The starting design was an antibody Fv modelled against a barstar (barnase inhibitor) domain-containing protein from Planctomycetia. Structures and binding outcomes alike were predicted in silico from a model of the interface, and none was measured.

Target sequence: MTVPFYDTLEAEPVDDLSCLVEVVRIYGFDWGRFDEDNWRELSRVYESLPGDVRLHAMPWWFGDDEDVPPFLSASVEPPGLQVYGVLPEADWWAWDEQFRSRAATLPCRSFN

Starting design: VH: EVQLVQSGAEVKKPGSSVKVSCKASGGNFSRDLWSWVRQAPGQGLEWMGGIVPGLGFINYAQKFQGRVTITADESTSTAYMELSSLRSEDTAVYYCARYVVFITRTVPGIASWGQGTLVTVSS VL: NFMLTQPHSVSESPGKTVTISCTRSSGSIRVAYVYWYQQRPGSAPTTVIYRNDKRPSGVPDRFSGSIDSSSNSASLTISGLKTEDEADYYCQSLSPSVGEYVFGGGTKLTVL

This is the structural model for those sequences.
Amino acid sequence: MTVPFYDTLEAEPVDDLSCLVEVVRIYGFDWGRFDEDNWRELSRVYESLPGDVRLHAMPWWFGDDEDVPPFLSASVEPPGLQVYGVLPEADWWAWDEQFRSRAATLPCRSFN
Amino acid sequence: EVQLVQSGAEVKKPGSSVKVSCKASGGNFSRDLWSWVRQAPGQGLEWMGGIVPGLGFINYAQKFQGRVTITADESTSTAYMELSSLRSEDTAVYYCARYVVFITRTVPGIASWGQGTLVTVSS
Amino acid sequence: NFMLTQPHSVSESPGKTVTISCTRSSGSIRVAYVYWYQQRPGSAPTTVIYRNDKRPSGVPDRFSGSIDSSSNSASLTISGLKTEDEADYYCQSLSPSVGEYVFGGGTKLTVL
Repeated sequence: MTVPFYDTLEAEPVDDLSCLVEVVRIYGFDWGRFDEDNWRELSRVYESLPGDVRLHAMPWWFGDDEDVPPFLSASVEPPGLQVYGVLPEADWWAWDEQFRSRAATLPCRSFN
Repeated sequence: EVQLVQSGAEVKKPGSSVKVSCKASGGNFSRDLWSWVRQAPGQGLEWMGGIVPGLGFINYAQKFQGRVTITADESTSTAYMELSSLRSEDTAVYYCARYVVFITRTVPGIASWGQGTLVTVSS
Repeated sequence: NFMLTQPHSVSESPGKTVTISCTRSSGSIRVAYVYWYQQRPGSAPTTVIYRNDKRPSGVPDRFSGSIDSSSNSASLTISGLKTEDEADYYCQSLSPSVGEYVFGGGTKLTVL
């Protein structure tokens, strides 16, 4: 079972000269069903993923500044967990695969 | 820039309902979170609920569950909030607010506020 | 659910610096972004800080935001205070457990 998601950008290339893609995805977590153990597990998942950065108070990977790629960041939004980034495409797919695998036990909702 | 224009002030009797509209111009109506926030006289801000039309996402603050209905009409880019079983305590200014959920390099994630709609509940 | 606690009022002289705190009662301040709103009497609120530390276009750079994991709080800092900064200030963050945005109680800033 994998975490459902909704993309508004499906790893769109930034330009012809770089391997960078821009990604905007919401993972369909059902926050109303999250207990304290679920929040701790999500934090452990963040820390296990490639490129983890501890310089900011928010979860970031591959960088710490949205104006200076690469970066990937997560924010808790009402419909789910939004991730936003500009990063090498291979790093995105590796991060996403690991995230969805490691977060698969957390409460989810479908989009529709 | 996104502009939010709300319907005009209303005077209502206890037990009735009110429906406030919020027309957005600009932005991506379907993908943004359109929220309703109220402020009673001399009091702070209180979130009531919100809708992301394109996701079919609607959520209500627990305090208003069962009395509030939030809807959207994508063809007119208009969000609506209806509050039923009005009491004198529901006298407040009702704001619509836009929260950018889907942030990109070109959309900086800034909330925008409507001008507010005064609803007065009195006998 | 959680509360966001702000001081009821703060005051400071023109030209000085003020910091308004916003302490989250449960769950980590890092879970969701913090927003700050300014409300002058008789007016709708306006956003002065979004996503913890970013300024919308048109907001002076003397406004800054930060979060601090050790005190589980966010702060709005206004340097070079001007009389026009006299307003009510609200912090806001998401309560994921019920999918609600929670506002702080508000802080009345007086510039003396």

Numbering runs sequentially along each chain and follows no antibody scheme. Binder residues are labelled heavy or light, and all others belong to the target.

The heavy CDR3 loop lay across the target's strands, hydrogen bonding through its backbone to Glu22, Gln82 and Tyr84, while heavy Phe102 rested on Tyr6, Thr8, Val24 and Ile26. Heavy CDR2 and light CDR3 converged on the target loop bearing Pro78 and Pro79. The light chain also reached Trp31, Trp39, Met58 and Val76.

## Round 1: heavy 103 and light 32

Heavy Ile103Leu/light Ala32Val left predicted affinity about the same. The leucine leaned on Tyr84 but lacked the isoleucine's backbone hydrogen bond to Gln82. The valine settled against Val76, which the alanine had only grazed. These small exchanges brought no net benefit, and the start remained the working design.

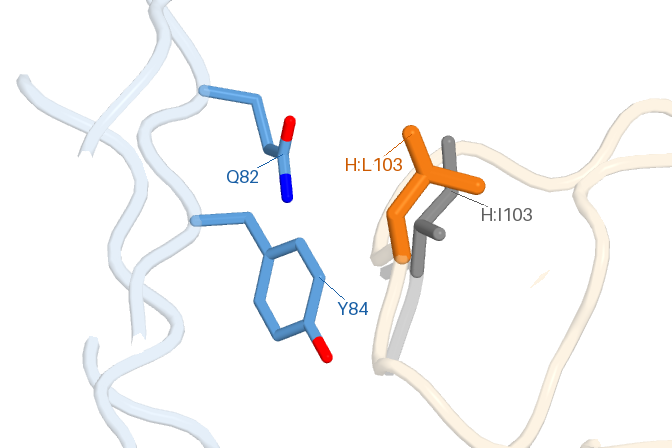
Heavy Ile103Leu beside target Gln82 and Tyr84, with the old side chain in gray, the new one in orange and target residues in blue. These views use one predicted model apiece and draw its polar contacts as dashes; the text counts only contacts that most of the models share.

## Round 2: heavy 55 and 57

Computed binding held steady with heavy Leu55Thr/Phe57Val. The threonine kept Tyr6, traded Pro79 for Phe111 and formed a main-chain hydrogen bond with Asn112. The valine kept Pro79 and Arg109 and traded Pro78 for Phe111. Heavy Val52 and heavy Asn59 picked up contacts nearby, perhaps compensating for the smaller side chains. Neither mutation was kept.

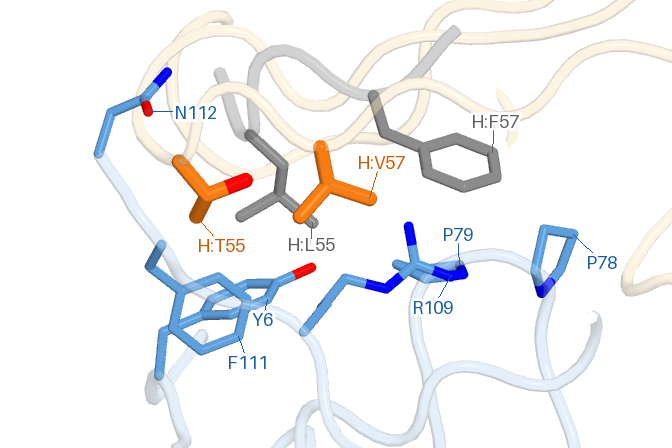
Heavy Leu55Thr/Phe57Val with target Tyr6, Pro78, Pro79, Arg109, Phe111 and Asn112.

## Round 3: heavy 102 and 104

Heavy Phe102Glu/Thr104Glu was disfavored by the calculation and dropped. The phenylalanine had covered a largely nonpolar patch, and the threonine had sat loosely near Leu9, Glu22, Val24 and Tyr84. The variant could not be placed reliably, so its contacts were unknown. Carboxylates would plausibly be costly to bury here and repelled by Glu22, but neither mutation could be blamed alone.

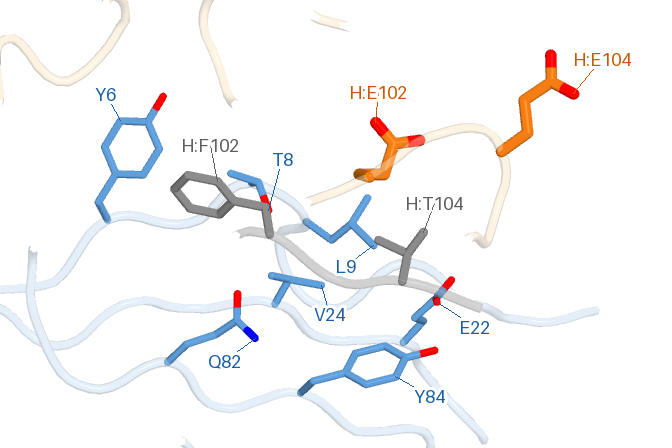
Heavy Phe102Glu/Thr104Glu laid onto the working design's pose, near target Tyr6, Thr8, Glu22, Val24 and Tyr84.

## Round 4: light 33

Light Tyr33Phe made no appreciable difference to predicted affinity. Both rings lay against Met58 and Ser75, suggesting that the hydroxyl added little in this setting. The tyrosine stayed.

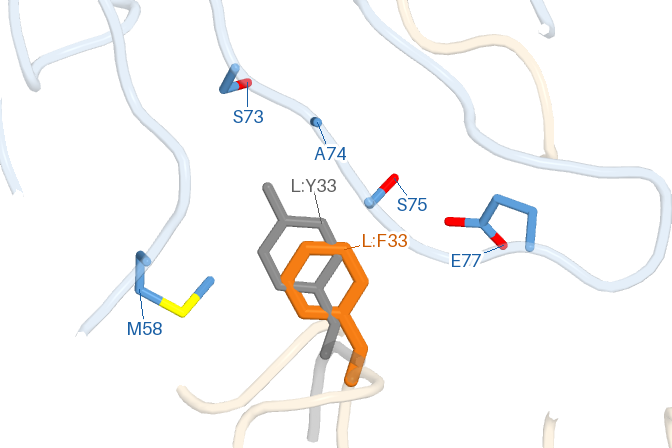
Light Tyr33Phe near target Met58, Ser73 and Ser75.

## Round 5: light 101

The calculation was indifferent to light Tyr101His, which was not adopted. Histidine preserved the contact with Pro78 but gave up the tyrosine's hydrogen bond to Glu77. That bond appeared dispensable, as can happen when water serves equally well as a partner.

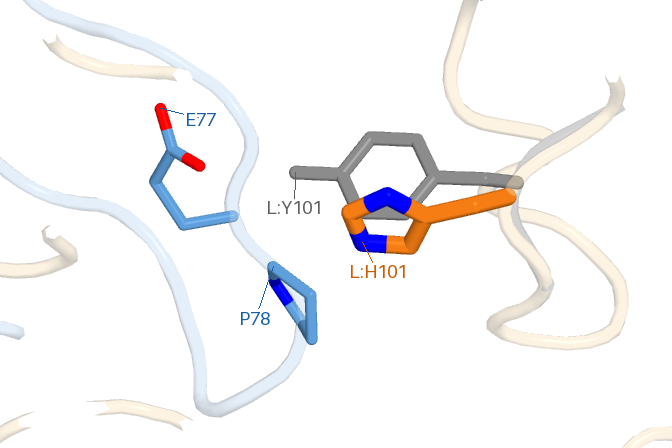
Light Tyr101His beside target Glu77 and Pro78.

## Round 6: light 51

With light Arg51Ile, predicted affinity decreased. This CDR2 arginine had formed a salt bridge with Glu66, which the shorter, uncharged isoleucine scarcely reached. Light Pro96 also slipped off Trp31. A nonpolar side chain probably suited this acidic target loop poorly, and the arginine was retained.

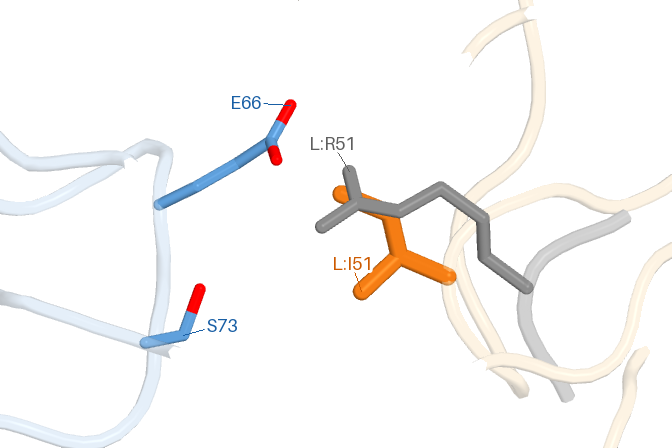
Light Arg51Ile with target Glu66 and Ser73.

## Round 7: heavy 101 and 103

Computed binding went up sharply with heavy Val101Ile/Ile103Pro. Where the valine had touched Glu77, the larger isoleucine reached Ile26 and Pro79, keeping the backbone hydrogen bond to Gln82. At heavy 103, a backbone hydrogen bond to Gln82 gave way to packing of the proline ring against Gln82 and Tyr84. Light Val31 gained a hydrogen bond to Val76, and light Tyr33 gained others to Ser73 and Ser75.

Proline restricts the backbone and may have held the loop in a fitting shape while isoleucine filled nonpolar space, although this round could not separate their effects. The pair entered the working design.

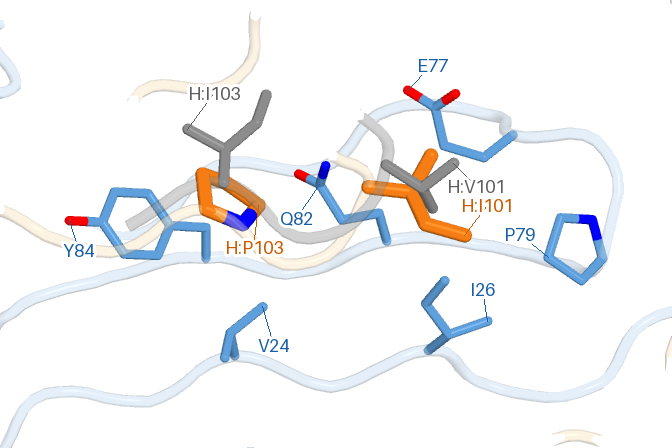
Heavy Val101Ile/Ile103Pro among target Val24, Ile26, Glu77, Pro79, Gln82 and Tyr84.

## Round 8: heavy 102

Predicted affinity was essentially unchanged by heavy Phe102Met. Flexible and nonpolar, methionine covered Tyr6, Thr8, Val24 and Ile26 as the ring had, so aromaticity seemed unnecessary. Heavy Ile101 lost its backbone hydrogen bond to Gln82 without evident cost. The phenylalanine remained.

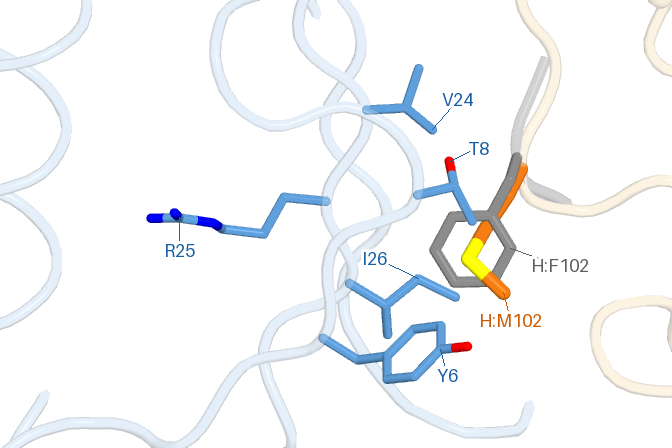
Heavy Phe102Met against target Tyr6, Thr8, Val24 and Ile26.

## Round 9: heavy 55 and 101

Heavy Leu55His/Ile101Thr was strongly disfavored by the calculation and discarded. In the working design, the leucine touched Tyr6, Pro79 and Phe111 and shared a main-chain hydrogen bond with Asn112. Histidine kept all but Pro79. The threonine left Ile26 and Pro79 for Glu77 and hydrogen bonded to Gln82, while heavy Phe102 shifted away from Tyr6 and Ile26. Loss of nonpolar cover around Ile26 and Pro79 was a likely cause, though each mutation's share was unresolved.

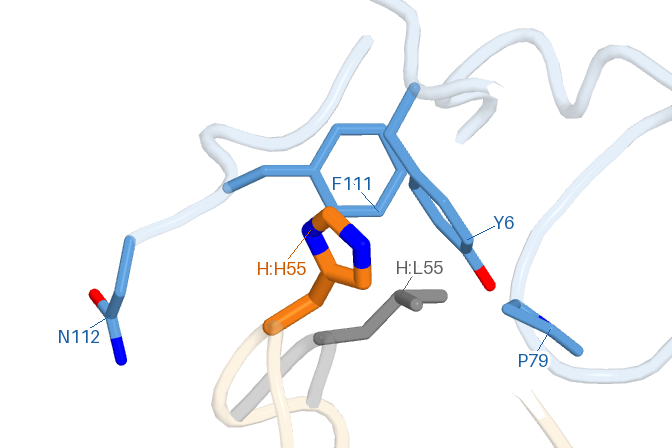
Heavy Leu55His with target Tyr6, Pro79, Phe111 and Asn112.

## Round 10: heavy 102

Heavy Phe102Asn left computed binding roughly level and was not kept. The small amide retained Thr8 and Val24 but no longer reached Tyr6 or Ile26. The light-chain hydrogen bonds gained in round 7 also disappeared. Apparently neither those bonds nor a large hydrophobic group at heavy 102 was essential, a reminder that a residue with many contacts need not contribute much.

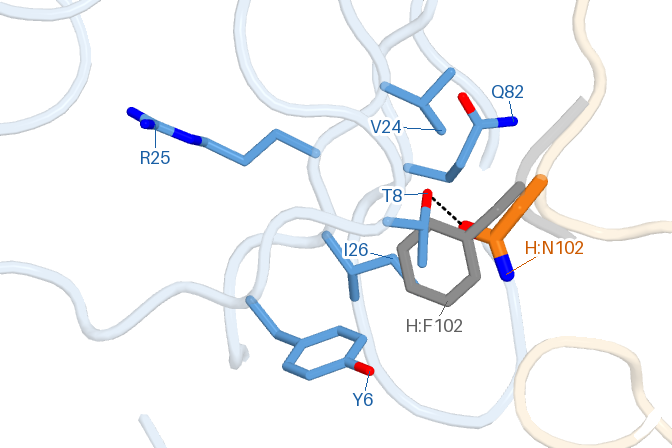
Heavy Phe102Asn near target Tyr6, Thr8, Val24, Ile26 and Gln82.

## Round 11: heavy 104

No clear change in predicted affinity followed heavy Thr104Ser. Both residues merely brushed Leu9, Glu22 and Tyr84, so the threonine's methyl group probably had little to do. The working design stood.

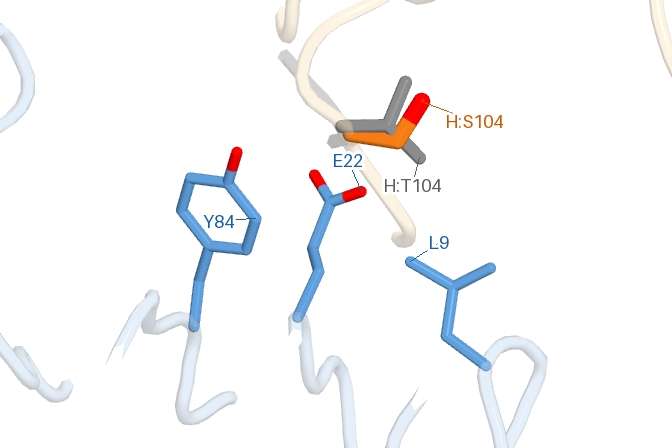
Heavy Thr104Ser near target Leu9, Glu22 and Tyr84.

## Round 12: heavy 55 and 102

Predicted affinity was lower with heavy Leu55Ile/Phe102His, and the pair was set aside. The isoleucine held Tyr6 and Phe111 but lost Pro79 and the main-chain bond to Asn112. The histidine kept only Thr8 and Val24, and light Tyr33 lost its bond to Ser73. Because asparagine had shed the same contacts at heavy 102 harmlessly, suspicion fell more on heavy 55, though without proof.

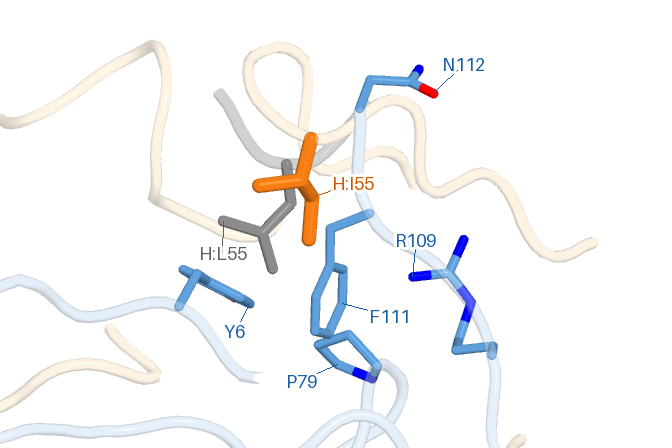
Heavy Leu55Ile with target Tyr6, Pro79, Arg109, Phe111 and Asn112.

## Round 13: heavy 103

Computed binding went down steeply with heavy Pro103Leu. Leucine still touched Tyr84, but a backbone hydrogen bond replaced the proline's packing against Gln82. Heavy Phe102 also regained a backbone bond to Gln82, whereas heavy Ile101 lost Ile26 and light Tyr33 lost its bonds to Ser73 and Ser75.

This single mutation showed that the proline mattered in the model, so it stayed. With leucine and isoleucine having looked similar in round 1, the advantage probably lay in the ring's shape and rigidity more than in hydrophobicity.

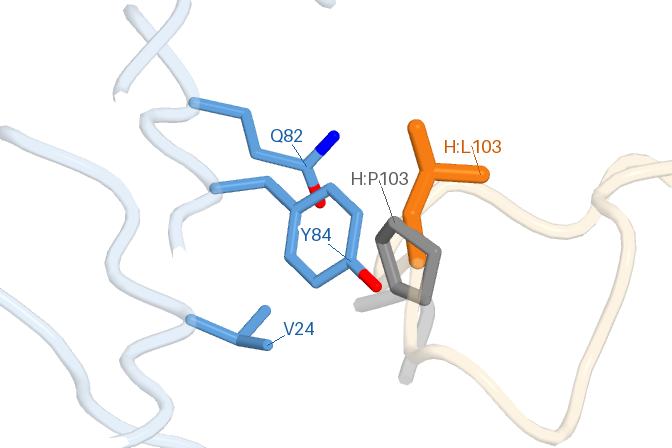
Heavy Pro103Leu beside target Val24, Gln82 and Tyr84.

## Round 14: light 99

Light Gly99Ile was favored by the calculation and carried forward. The glycine, in CDR3, had made only glancing contact with Trp31 and Pro78. Isoleucine supplied a side chain that pressed against Pro78, and light Pro96 returned to Trp31 and Val76. The added nonpolar burial seemed to outweigh the loss of the hydrogen bonds from light Val31 and light Tyr33.

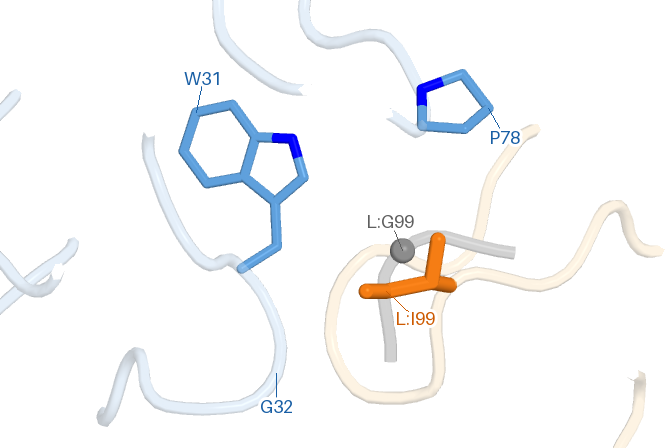
Light Gly99Ile with target Trp31, Gly32 and Pro78.

## Round 15: heavy 54

Predicted affinity increased with heavy Gly54Val. This CDR2 glycine had made no lasting contact, whereas valine rested on Tyr6, probably gaining by covering part of the aromatic ring. The improvement came despite the loss of the salt bridge between light Arg51 and target Glu66, so that bridge alone may not have explained round 6. The valine joined the working design.

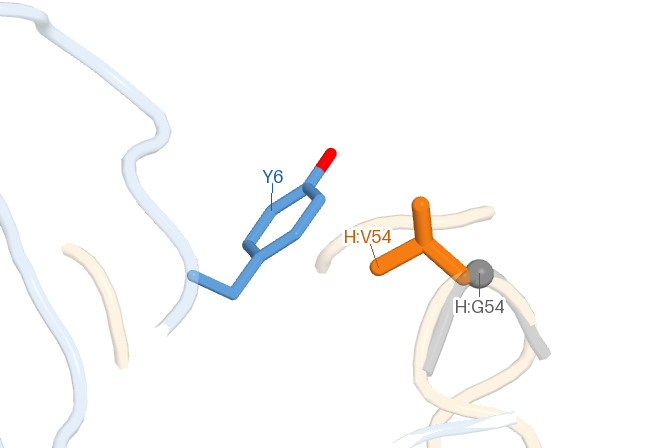
Heavy Gly54Val beside target Tyr6.

## Round 16: heavy 55 and light 94

Heavy Leu55Ile/light Leu94Tyr gave a much lower predicted affinity and was rejected. The isoleucine kept Tyr6, Pro79 and Phe111 but again lost the bond to Asn112. The tyrosine added Trp31 to the contacts light Leu94 had made with Val76, Glu77 and Pro78, and the light Arg51 salt bridge returned. However, heavy Ile101 lost Glu77, light Val31 lost Trp39 and light Ile99 lost Pro78. The bulky ring may have displaced its neighbours, but its effect could not be separated from that of the heavy mutation.

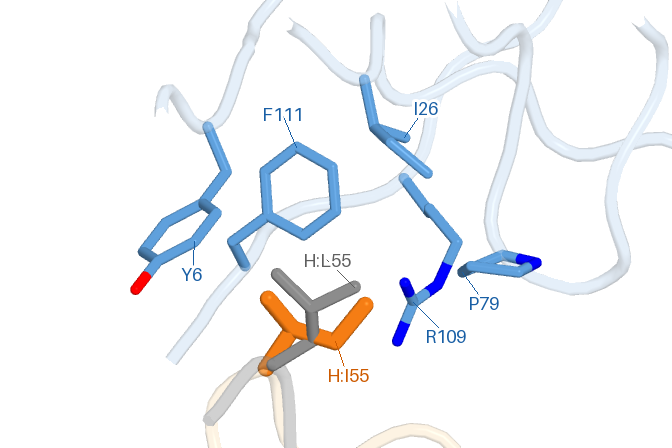
Heavy Leu55Ile among target Tyr6, Ile26, Pro79, Arg109 and Phe111.

## Round 17: light 30

Computed binding hardly moved with light Arg30Ala. Alanine kept the contact with Ala57 and added Met58, while light Arg51 recovered its salt bridge to Glu66. A long, charged side chain appeared unnecessary at this CDR1 position, and the mutation was not taken up.

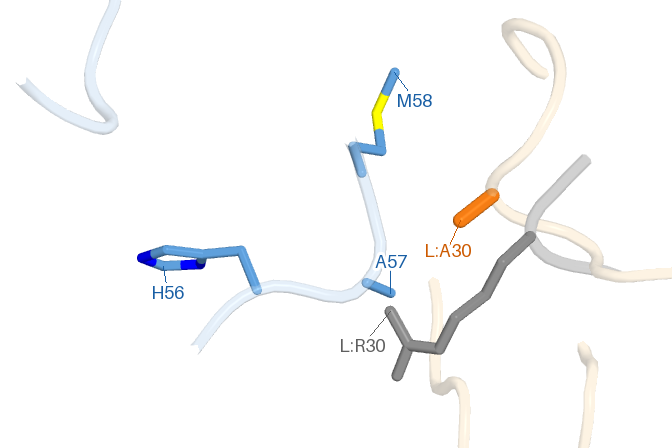
Light Arg30Ala near target His56, Ala57 and Met58.

## The final design

The best design of the series was the working design from round 15, carrying heavy Gly54Val/Val101Ile/Ile103Pro and light Gly99Ile. Its predicted affinity was far higher than that of the start, and its interface was modelled with confidence.

Final design: VH: EVQLVQSGAEVKKPGSSVKVSCKASGGNFSRDLWSWVRQAPGQGLEWMGGIVPVLGFINYAQKFQGRVTITADESTSTAYMELSSLRSEDTAVYYCARYVIFPTRTVPGIASWGQGTLVTVSS VL: NFMLTQPHSVSESPGKTVTISCTRSSGSIRVAYVYWYQQRPGSAPTTVIYRNDKRPSGVPDRFSGSIDSSSNSASLTISGLKTEDEADYYCQSLSPSVIEYVFGGGTKLTVL

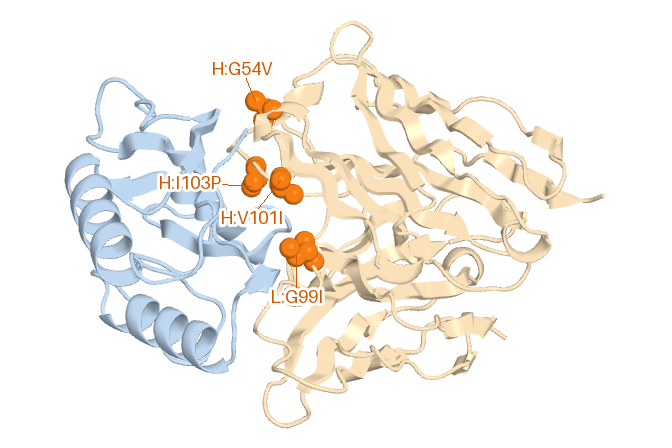
The whole final complex, with the target in pale blue, the binder in pale orange and side chains that differ from the start as orange spheres.

## What this target wants from a binder

The predictions favored close nonpolar packing on the target's strands and around its Pro78 and Pro79 loop. The clearest preference was for proline at heavy 103, against Gln82 and Tyr84. Aliphatic side chains were also preferred to glycine at two sites: valine at heavy 54, on Tyr6, and isoleucine at light 99, on Pro78. Paired mutations gave less direct support to isoleucine at heavy 101, to leucine at light 94, and to leucine at heavy 55 with its main-chain bond to Asn112.

There was latitude elsewhere. Heavy 102 accepted methionine or asparagine, light 30 accepted alanine, and heavy 104, light 33 and light 101 tolerated conservative changes.

The calculations argued against leucine in place of heavy Pro103 and against isoleucine in place of light Arg51, near the acidic loop. They also disfavored paired glutamates at heavy 102 and 104, paired polar residues at heavy 55 and 101, and both combinations containing heavy Leu55Ile, especially the one with a bulky tyrosine at light 94. Individual hydrogen bonds often came and went at little cost, and nonpolar fit was generally the better guide to predicted affinity.